Scientist: The surface in question is a patch of helices and adjoining loops on a bacterial DUF559 domain-containing protein, and the binder covering it is a nanobody. Numbering runs sequentially along each chain, with no antibody scheme.

The target is: MPSNNHYNKHLKHPAKRLRNEMTKAEASLWKYILSKRQVYGQQFRRQRPIDNYIVDFVCLPLKLIIEVDGITHTYEEVTENDKIRQLKLESLGFKVIRFTDEEVSTSISSVYRNIAYEVEVLMAKIQNE

The starting nanobody is: QVQLVESGGGLVQAGGSLRLSCAASGFTFDDILTRWYRQAPGKEREWVAAIDSTGGFTYYADSVKGRFTISRDNAKNTVYLQMNSLKPEDTAVYYCNVLEFGGGIIVGEYWGQGTQVTVSA

Predicted structure:
Amino acid sequence: MPSNNHYNKHLKHPAKRLRNEMTKAEASLWKYILSKRQVYGQQFRRQRPIDNYIVDFVCLPLKLIIEVDGITHTYEEVTENDKIRQLKLESLGFKVIRFTDEEVSTSISSVYRNIAYEVEVLMAKIQNE
Amino acid sequence: QVQLVESGGGLVQAGGSLRLSCAASGFTFDDILTRWYRQAPGKEREWVAAIDSTGGFTYYADSVKGRFTISRDNAKNTVYLQMNSLKPEDTAVYYCNVLEFGGGIIVGEYWGQGTQVTVSA
Repeated sequence: MPSNNHYNKHLKHPAKRLRNEMTKAEASLWKYILSKRQVYGQQFRRQRPIDNYIVDFVCLPLKLIIEVDGITHTYEEVTENDKIRQLKLESLGFKVIRFTDEEVSTSISSVYRNIAYEVEVLMAKIQNE
Repeated sequence: QVQLVESGGGLVQAGGSLRLSCAASGFTFDDILTRWYRQAPGKEREWVAAIDSTGGFTYYADSVKGRFTISRDNAKNTVYLQMNSLKPEDTAVYYCNVLEFGGGIIVGEYWGQGTQVTVSA
């Protein structure tokens, strides 16, 4: 694997972790869609540590993680690290859904509908278990 | 400019019904998401229901599912919340909220002034 995190002592994720700051897309998704229990009354949390990772958004009772991927997530090395991260989180029982920064920035109405659908599906699964 | 006018609140006995209205005007775009919230005294505001601009997608909190129905009259630009089988725990100020989408992005969020619903035992 040509992965190398020695490059600059920063974490492999975008600078948002170093600055503890959400992107404009993440901020919009939080403000308008996820906060205030706006999706079926479910509480989401921001920038939550799960295992060795900090996730963008999580609903803990549903074990639902929502990630907003920046434009740099199209590079091969970043894509492989994203796969490893996702497999680890899934092994802990989380479902991970991903949106690009562009999708959130240009089509947040569709992003809302996808999240609402996924939340509804997960809520139904918990009721049947 | 966008205006939201809520109406239909009042006092009702448990088991009764009320219909709330949210009349909206002044949007630049026709892609909107209308949501109802409520806030009981001493509690955090909670989401109740939502309907999109097409009327084809409706969403409900578990606490009201089967008792409340959200609907839309596009000719009047009005969203209704029909509240049946009301319980004392439904007592709250009910707020209409609208997200306006233009080209898929949020161009505005608007709130009404709220309307009081009181359900007596």

Colleague: Every structure and binding effect here is a computed prediction, with no measurement behind it.

Scientist: The binder's R35, in CDR1, hydrogen-bonds to the target's Q38 and Y32 backbone. Tell me plainly whether R35K helps or harms binding.

Colleague: It harms predicted binding, so we keep the starting design. The variant has no reliable pose. Lysine retains the charge, but may lack the reach and spread of hydrogen-bond donors that arginine offers.

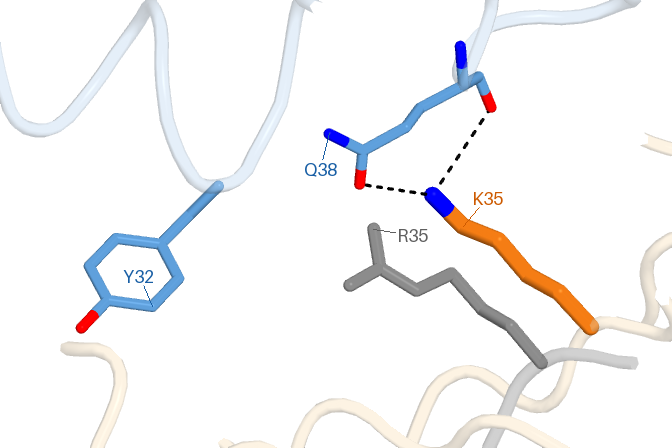
R35K near the target's Y32 and Q38, with the old side chain gray, the new one orange and target residues blue. Throughout, dashed lines are the polar contacts of just the one model drawn; a bond that most other predictions lack is treated as absent in the text.

Scientist: Next come L33I and F57S. The binder's L33 rests against the target's Y112, while F57, in CDR2, has no lasting contact. Should we consider this a downgrade?

Colleague: No, a predicted upgrade, and both carry forward. Isoleucine still meets Y112, and serine makes no stable contact either. The contacts don't explain the gain or show which mutation supplies it.

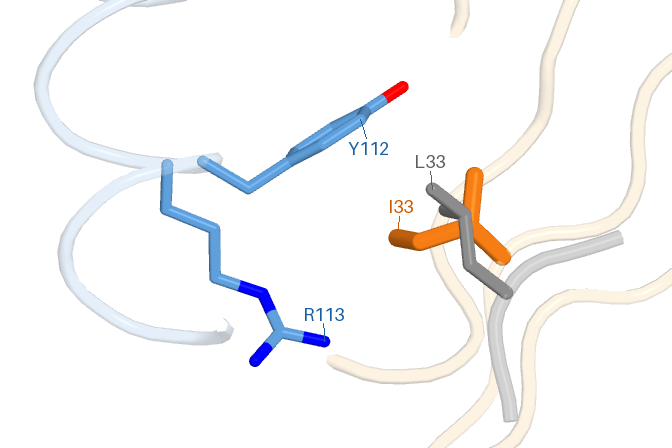
L33I beside the target's Y112 and R113.

Scientist: The binder's Y59, in CDR2, lies against the target's Y40. Does the Y59N variant bind more tightly than the best design so far?

Colleague: Yes, much more tightly in the prediction, so N59 stays. Asparagine still touches Y40, and the binder's F101 now reaches the target's Y112. Perhaps the smaller side chain lets the nanobody settle more snugly.

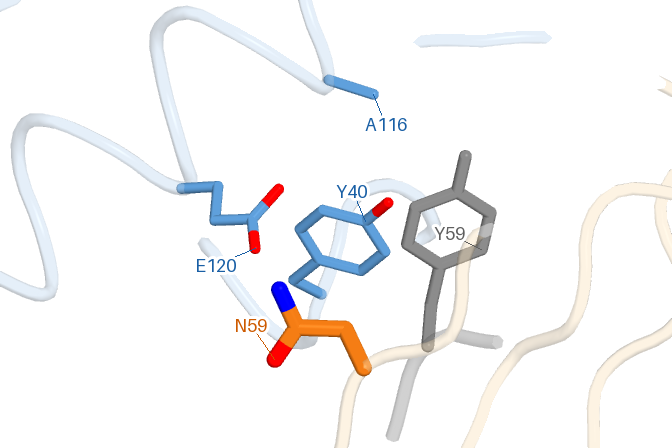
Y59N with the target's Y40, A116 and E120.

Scientist: Now I33L with I106L. The binder's I33 touches the target's Y112, and its I106, in CDR3, touches Y32 and I108. Does binding go down?

Colleague: Yes, predicted binding falls sharply, and neither is kept. L33 still meets Y112, but L106 touches only Y32. The binder's F101 loses Y112, although its Y37 gains a hydrogen bond to the target's Q38. Moving the side-chain branches may disturb the packing, but I can't separate the two mutations.

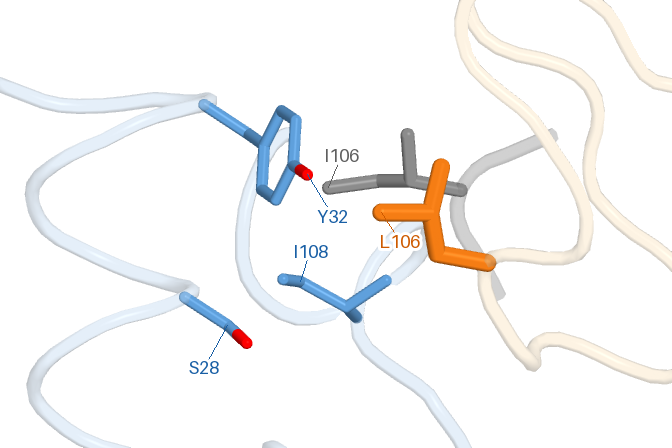
I106L with the target's S28, Y32 and I108.

Scientist: Take that same binder I33, against the target's Y112. State whether I33T is favourable or unfavourable.

Colleague: Strongly unfavourable in the model, which finds no convincing pose, so isoleucine remains. Threonine is branched in the same place but is shorter and polar. The tyrosine ring probably needs a fuller hydrophobic partner.

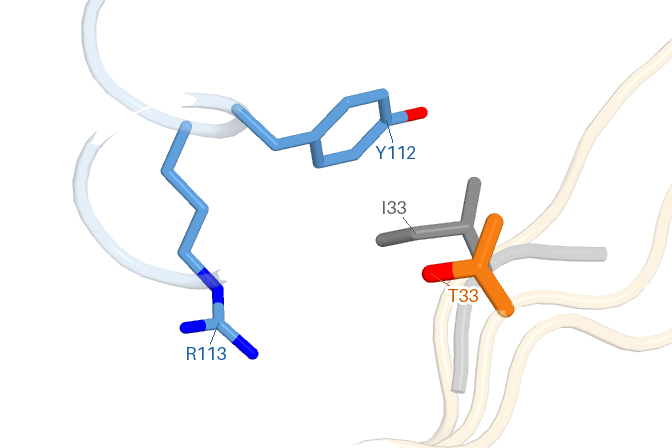
I33T beside the target's Y112 and R113.

Scientist: The binder's S57 has no stable contact, and its L99, in CDR3, leans on the target's Y32. I'm tempted to drop the S57T, L99T variant. Would I miss a better binder?

Colleague: No, drop it; predicted binding declines steeply, and the pose is uncertain. I suspect the loss of leucine's hydrophobic bulk beside an aromatic ring, though S57T could contribute.

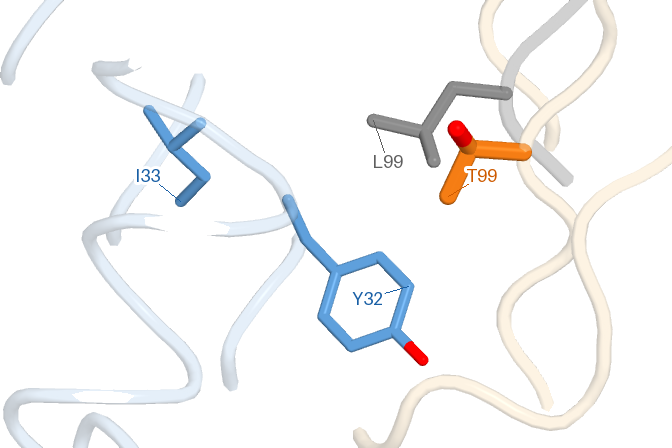
L99T near the target's Y32 and I33.

Scientist: Here R35K is paired with I105T. The binder's R35 now hydrogen-bonds to the target's Q38, backbone included, and its I105, in CDR3, sits against the target's T106. Does the pair help or harm?

Colleague: It harms modelled binding and is set aside. K35 retains a bond to Q38 but not the backbone one, T105 still touches T106, and the binder's F101 loses Y112. Lysine already hurt on its own, so threonine needn't be responsible.

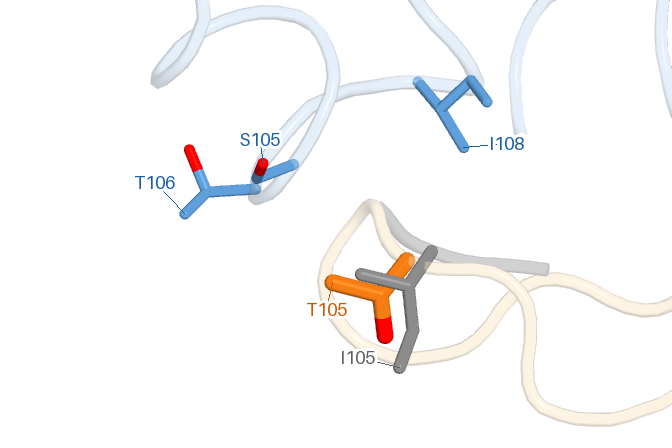
I105T with the target's S105, T106 and I108.

Scientist: What about N59F with F101Y? The binder's N59 touches the target's Y40, and F101, in CDR3, nestles against I108, S109 and Y112. Is this a downgrade from the best design so far?

Colleague: Yes, a large predicted downgrade, without a trustworthy pose, so both are discarded. Phenylalanine restores a ring at 59, where removing one helped, and the added hydroxyl at 101 may crowd a close-fitting spot. Either could be enough.

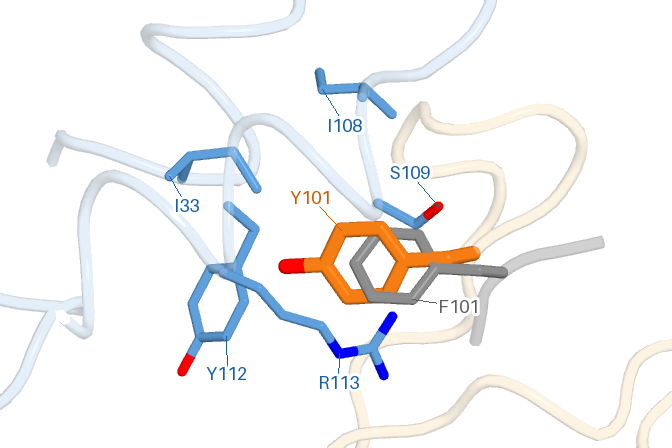
F101Y, with the variant laid onto the earlier design's pose, among the target's I33, I108, S109, Y112 and R113.

Scientist: The binder's T54, in CDR2, only grazes the target's R113. Does T54V bind more tightly?

Colleague: Yes, it is predicted to, and V54 joins the design. Valine packs against R113. It swaps threonine's hydroxyl for a methyl, which probably suits the hydrocarbon stretch of arginine's side chain. Even a charged residue offers some nonpolar surface.

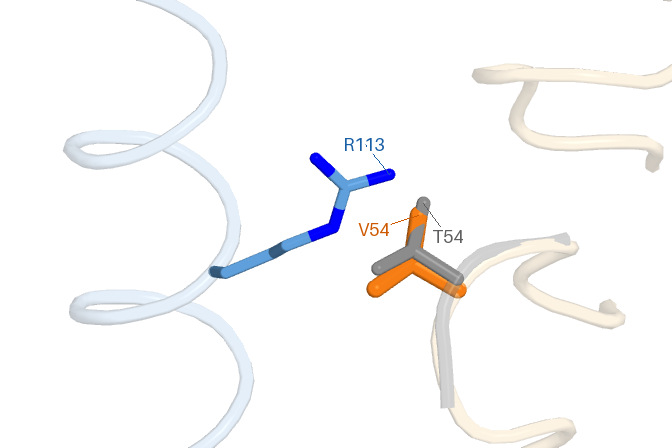
T54V beside the target's R113.

Scientist: Then D52Y with G104S. The binder's D52, in CDR2, forms a salt bridge with the target's R113, and G104, in CDR3, makes backbone-to-backbone hydrogen bonds with I108 and S109. Does binding drop?

Colleague: Yes, the prediction drops a long way, with no dependable pose, and we keep neither. Tyrosine removes the negative charge facing R113, while serine adds a side chain where the backbones approach closely. Both are plausible causes.

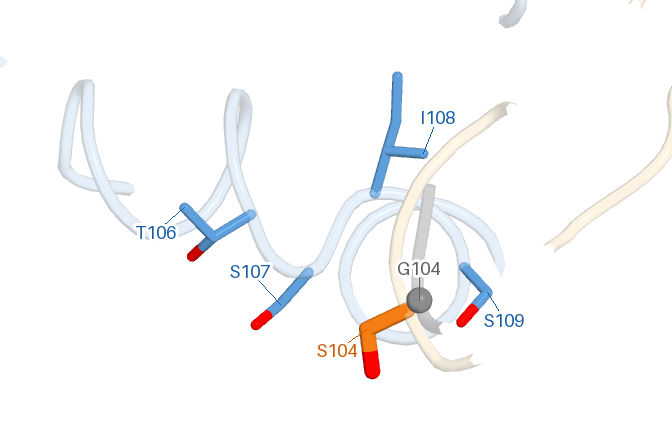
G104S with the target's T106, S107, I108 and S109.

Scientist: The binder's I105 touches the target's T106, and its I106 touches Y32 and I108. Is I105L with I106Y favourable or unfavourable?

Colleague: Favourable, as computed, and both are adopted. L105 keeps T106, while Y106 touches only Y32, so contact with I108 from this position seems dispensable. The binder's L99 gains the target's Y112, its F101 gains the target's I33, and its K65 hydrogen-bonds to Q127. Packing is lost between the binder's R35 and Q38, and between F101 and R113. Pairing two aromatic rings may help, but the credit belongs to the mutations jointly.

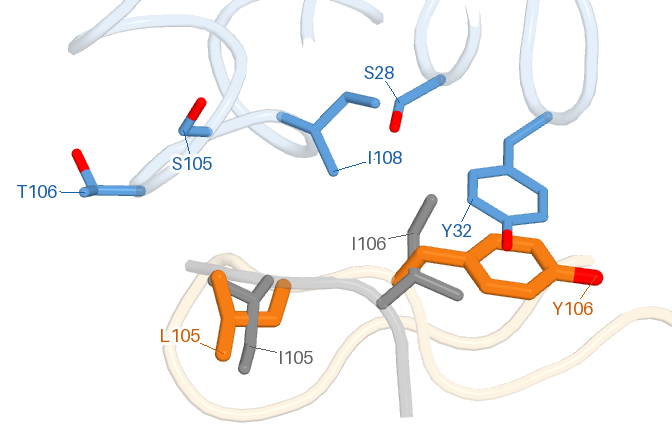
I105L and I106Y with the target's S28, Y32, S105, T106 and I108.

Scientist: Neither G55 nor S57 in the binder's CDR2 holds a contact with the target. If I skip the G55N, S57H variant, do I miss a better binder?

Colleague: Yes, keep it; it is predicted to bind better and becomes the best design so far. H57 packs against the target's E120 and hydrogen-bonds to it, and the binder's N59 now touches E120 too. N55 makes no persistent contact. Histidine donating a hydrogen bond to the carboxylate is the likelier explanation, though it isn't tried alone.

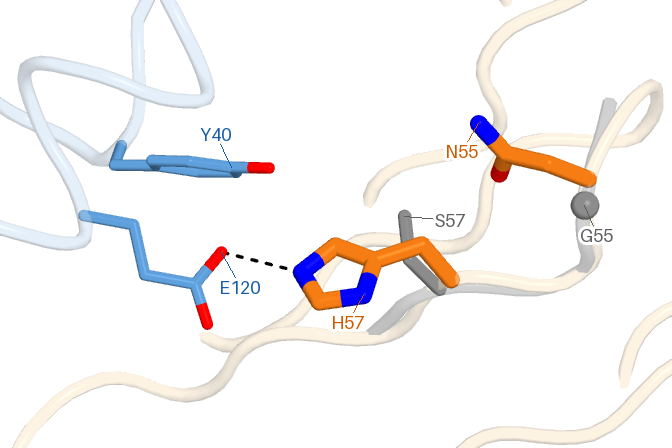
S57H and G55N with the target's Y40 and E120.

Scientist: Consider D52P with N59R. The binder's D52 has its salt bridge to the target's R113, and N59 touches Y40 and E120. Plainly, help or harm?

Colleague: Severe harm to predicted binding, so they go no further. No clear pose emerges. Proline removes the salt bridge and constrains the backbone, and arginine may be too large at 59, despite the acidic E120 nearby. Their separate effects are unknown.

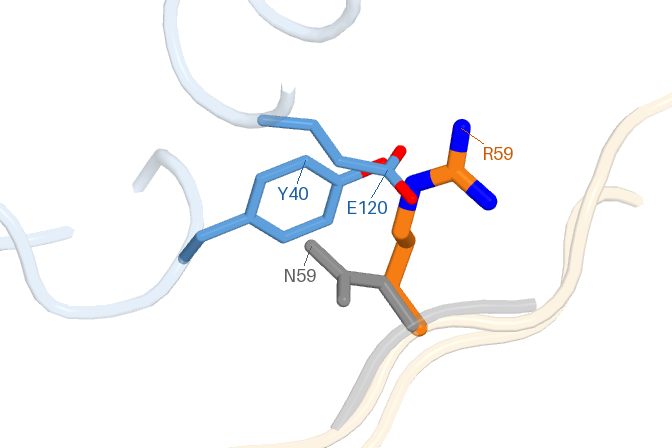
N59R, with the variant laid onto the earlier design's pose, near the target's Y40 and E120.

Scientist: Now R35Y with Y106T. The binder's R35 hydrogen-bonds to the backbone of the target's Q38, and its Y106 rests on Y32. Should this count as a downgrade?

Colleague: Yes, a big one in the prediction, and it isn't retained. Y35 keeps the backbone bond, packs on Q38 and hydrogen-bonds to the target's Y112. The binder's N97 and E109 also gain bonds to Q38. But threonine at 106 makes no steady contact. Losing that packing on Y32, or arginine's charge, may outweigh the new hydrogen bonds.

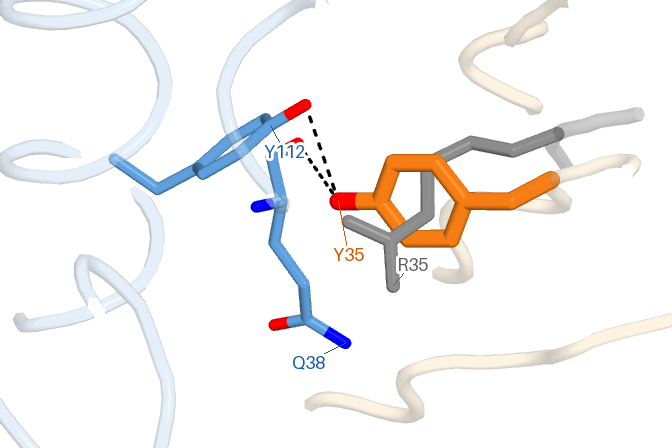
R35Y with the target's Q38 and Y112.

Scientist: The binder's V54 lies against the target's R113, and H57 touches and hydrogen-bonds to E120. Does V54D with H57I bind more tightly than the best design so far?

Colleague: No, far less tightly by prediction, and its placement is unresolved. Aspartate might seem a match for R113, but the binder's D52 already pairs with it, and a second acid could repel D52 while sacrificing valine's packing. Isoleucine's side chain cannot hydrogen-bond to E120. Either mutation may be responsible.

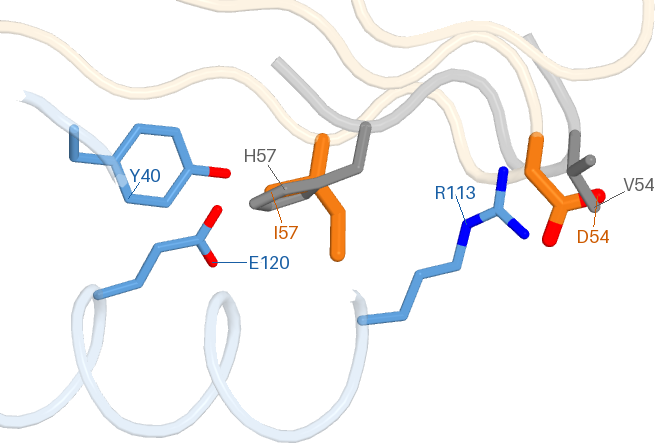
H57I and V54D with the target's Y40, R113 and E120.

Scientist: Which design comes out on top?

Colleague: The one carrying L33I, T54V, G55N, F57H, Y59N, I105L and I106Y. Its predicted binding is far better than the starting design's, and its interface is confidently modelled.

Its sequence is: QVQLVESGGGLVQAGGSLRLSCAASGFTFDDIITRWYRQAPGKEREWVAAIDSVNGHTNYADSVKGRFTISRDNAKNTVYLQMNSLKPEDTAVYYCNVLEFGGGLYVGEYWGQGTQVTVSA

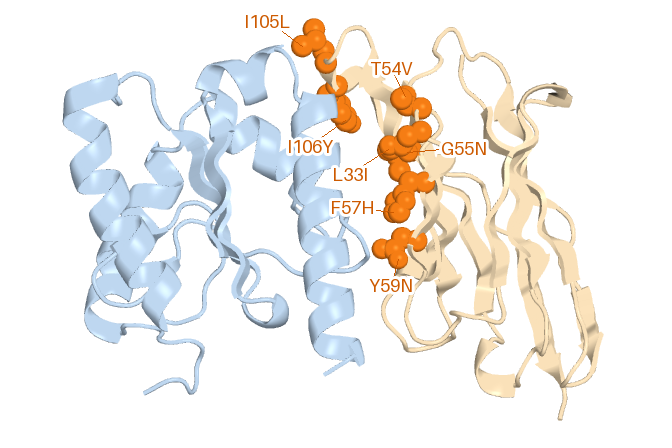
The final complex, with the target pale blue, the binder pale orange and side chains that differ from the start as orange spheres.

Scientist: So what does this target want from a binder?

Colleague: The predictions favor hydrophobic packing around the target's Y112, supplied by the binder's I33, L99 and F101, with F101 also reaching the target's I33, I108 and S109. Further along CDR3, they favor glycine at 104 for backbone pairing, leucine at 105 against the target's T106, and tyrosine at 106 against Y32.

The target's R113 takes salt bridges from the binder's D31 and D52, plus nonpolar contact from V54. Its Q38 backbone is served by arginine at 35, and its E120 by histidine at 57. A compact asparagine at 59 joins the binder's W47 and A50 against the target's Y40.

The clearest things to avoid are lysine at 35, threonine at 33 and a return to tyrosine at 59. The predictions also discourage removing the acid at 52, adding one at 54, shrinking 99 or 106 to threonine, and enlarging 101 or 104, although those warnings rest on paired mutations.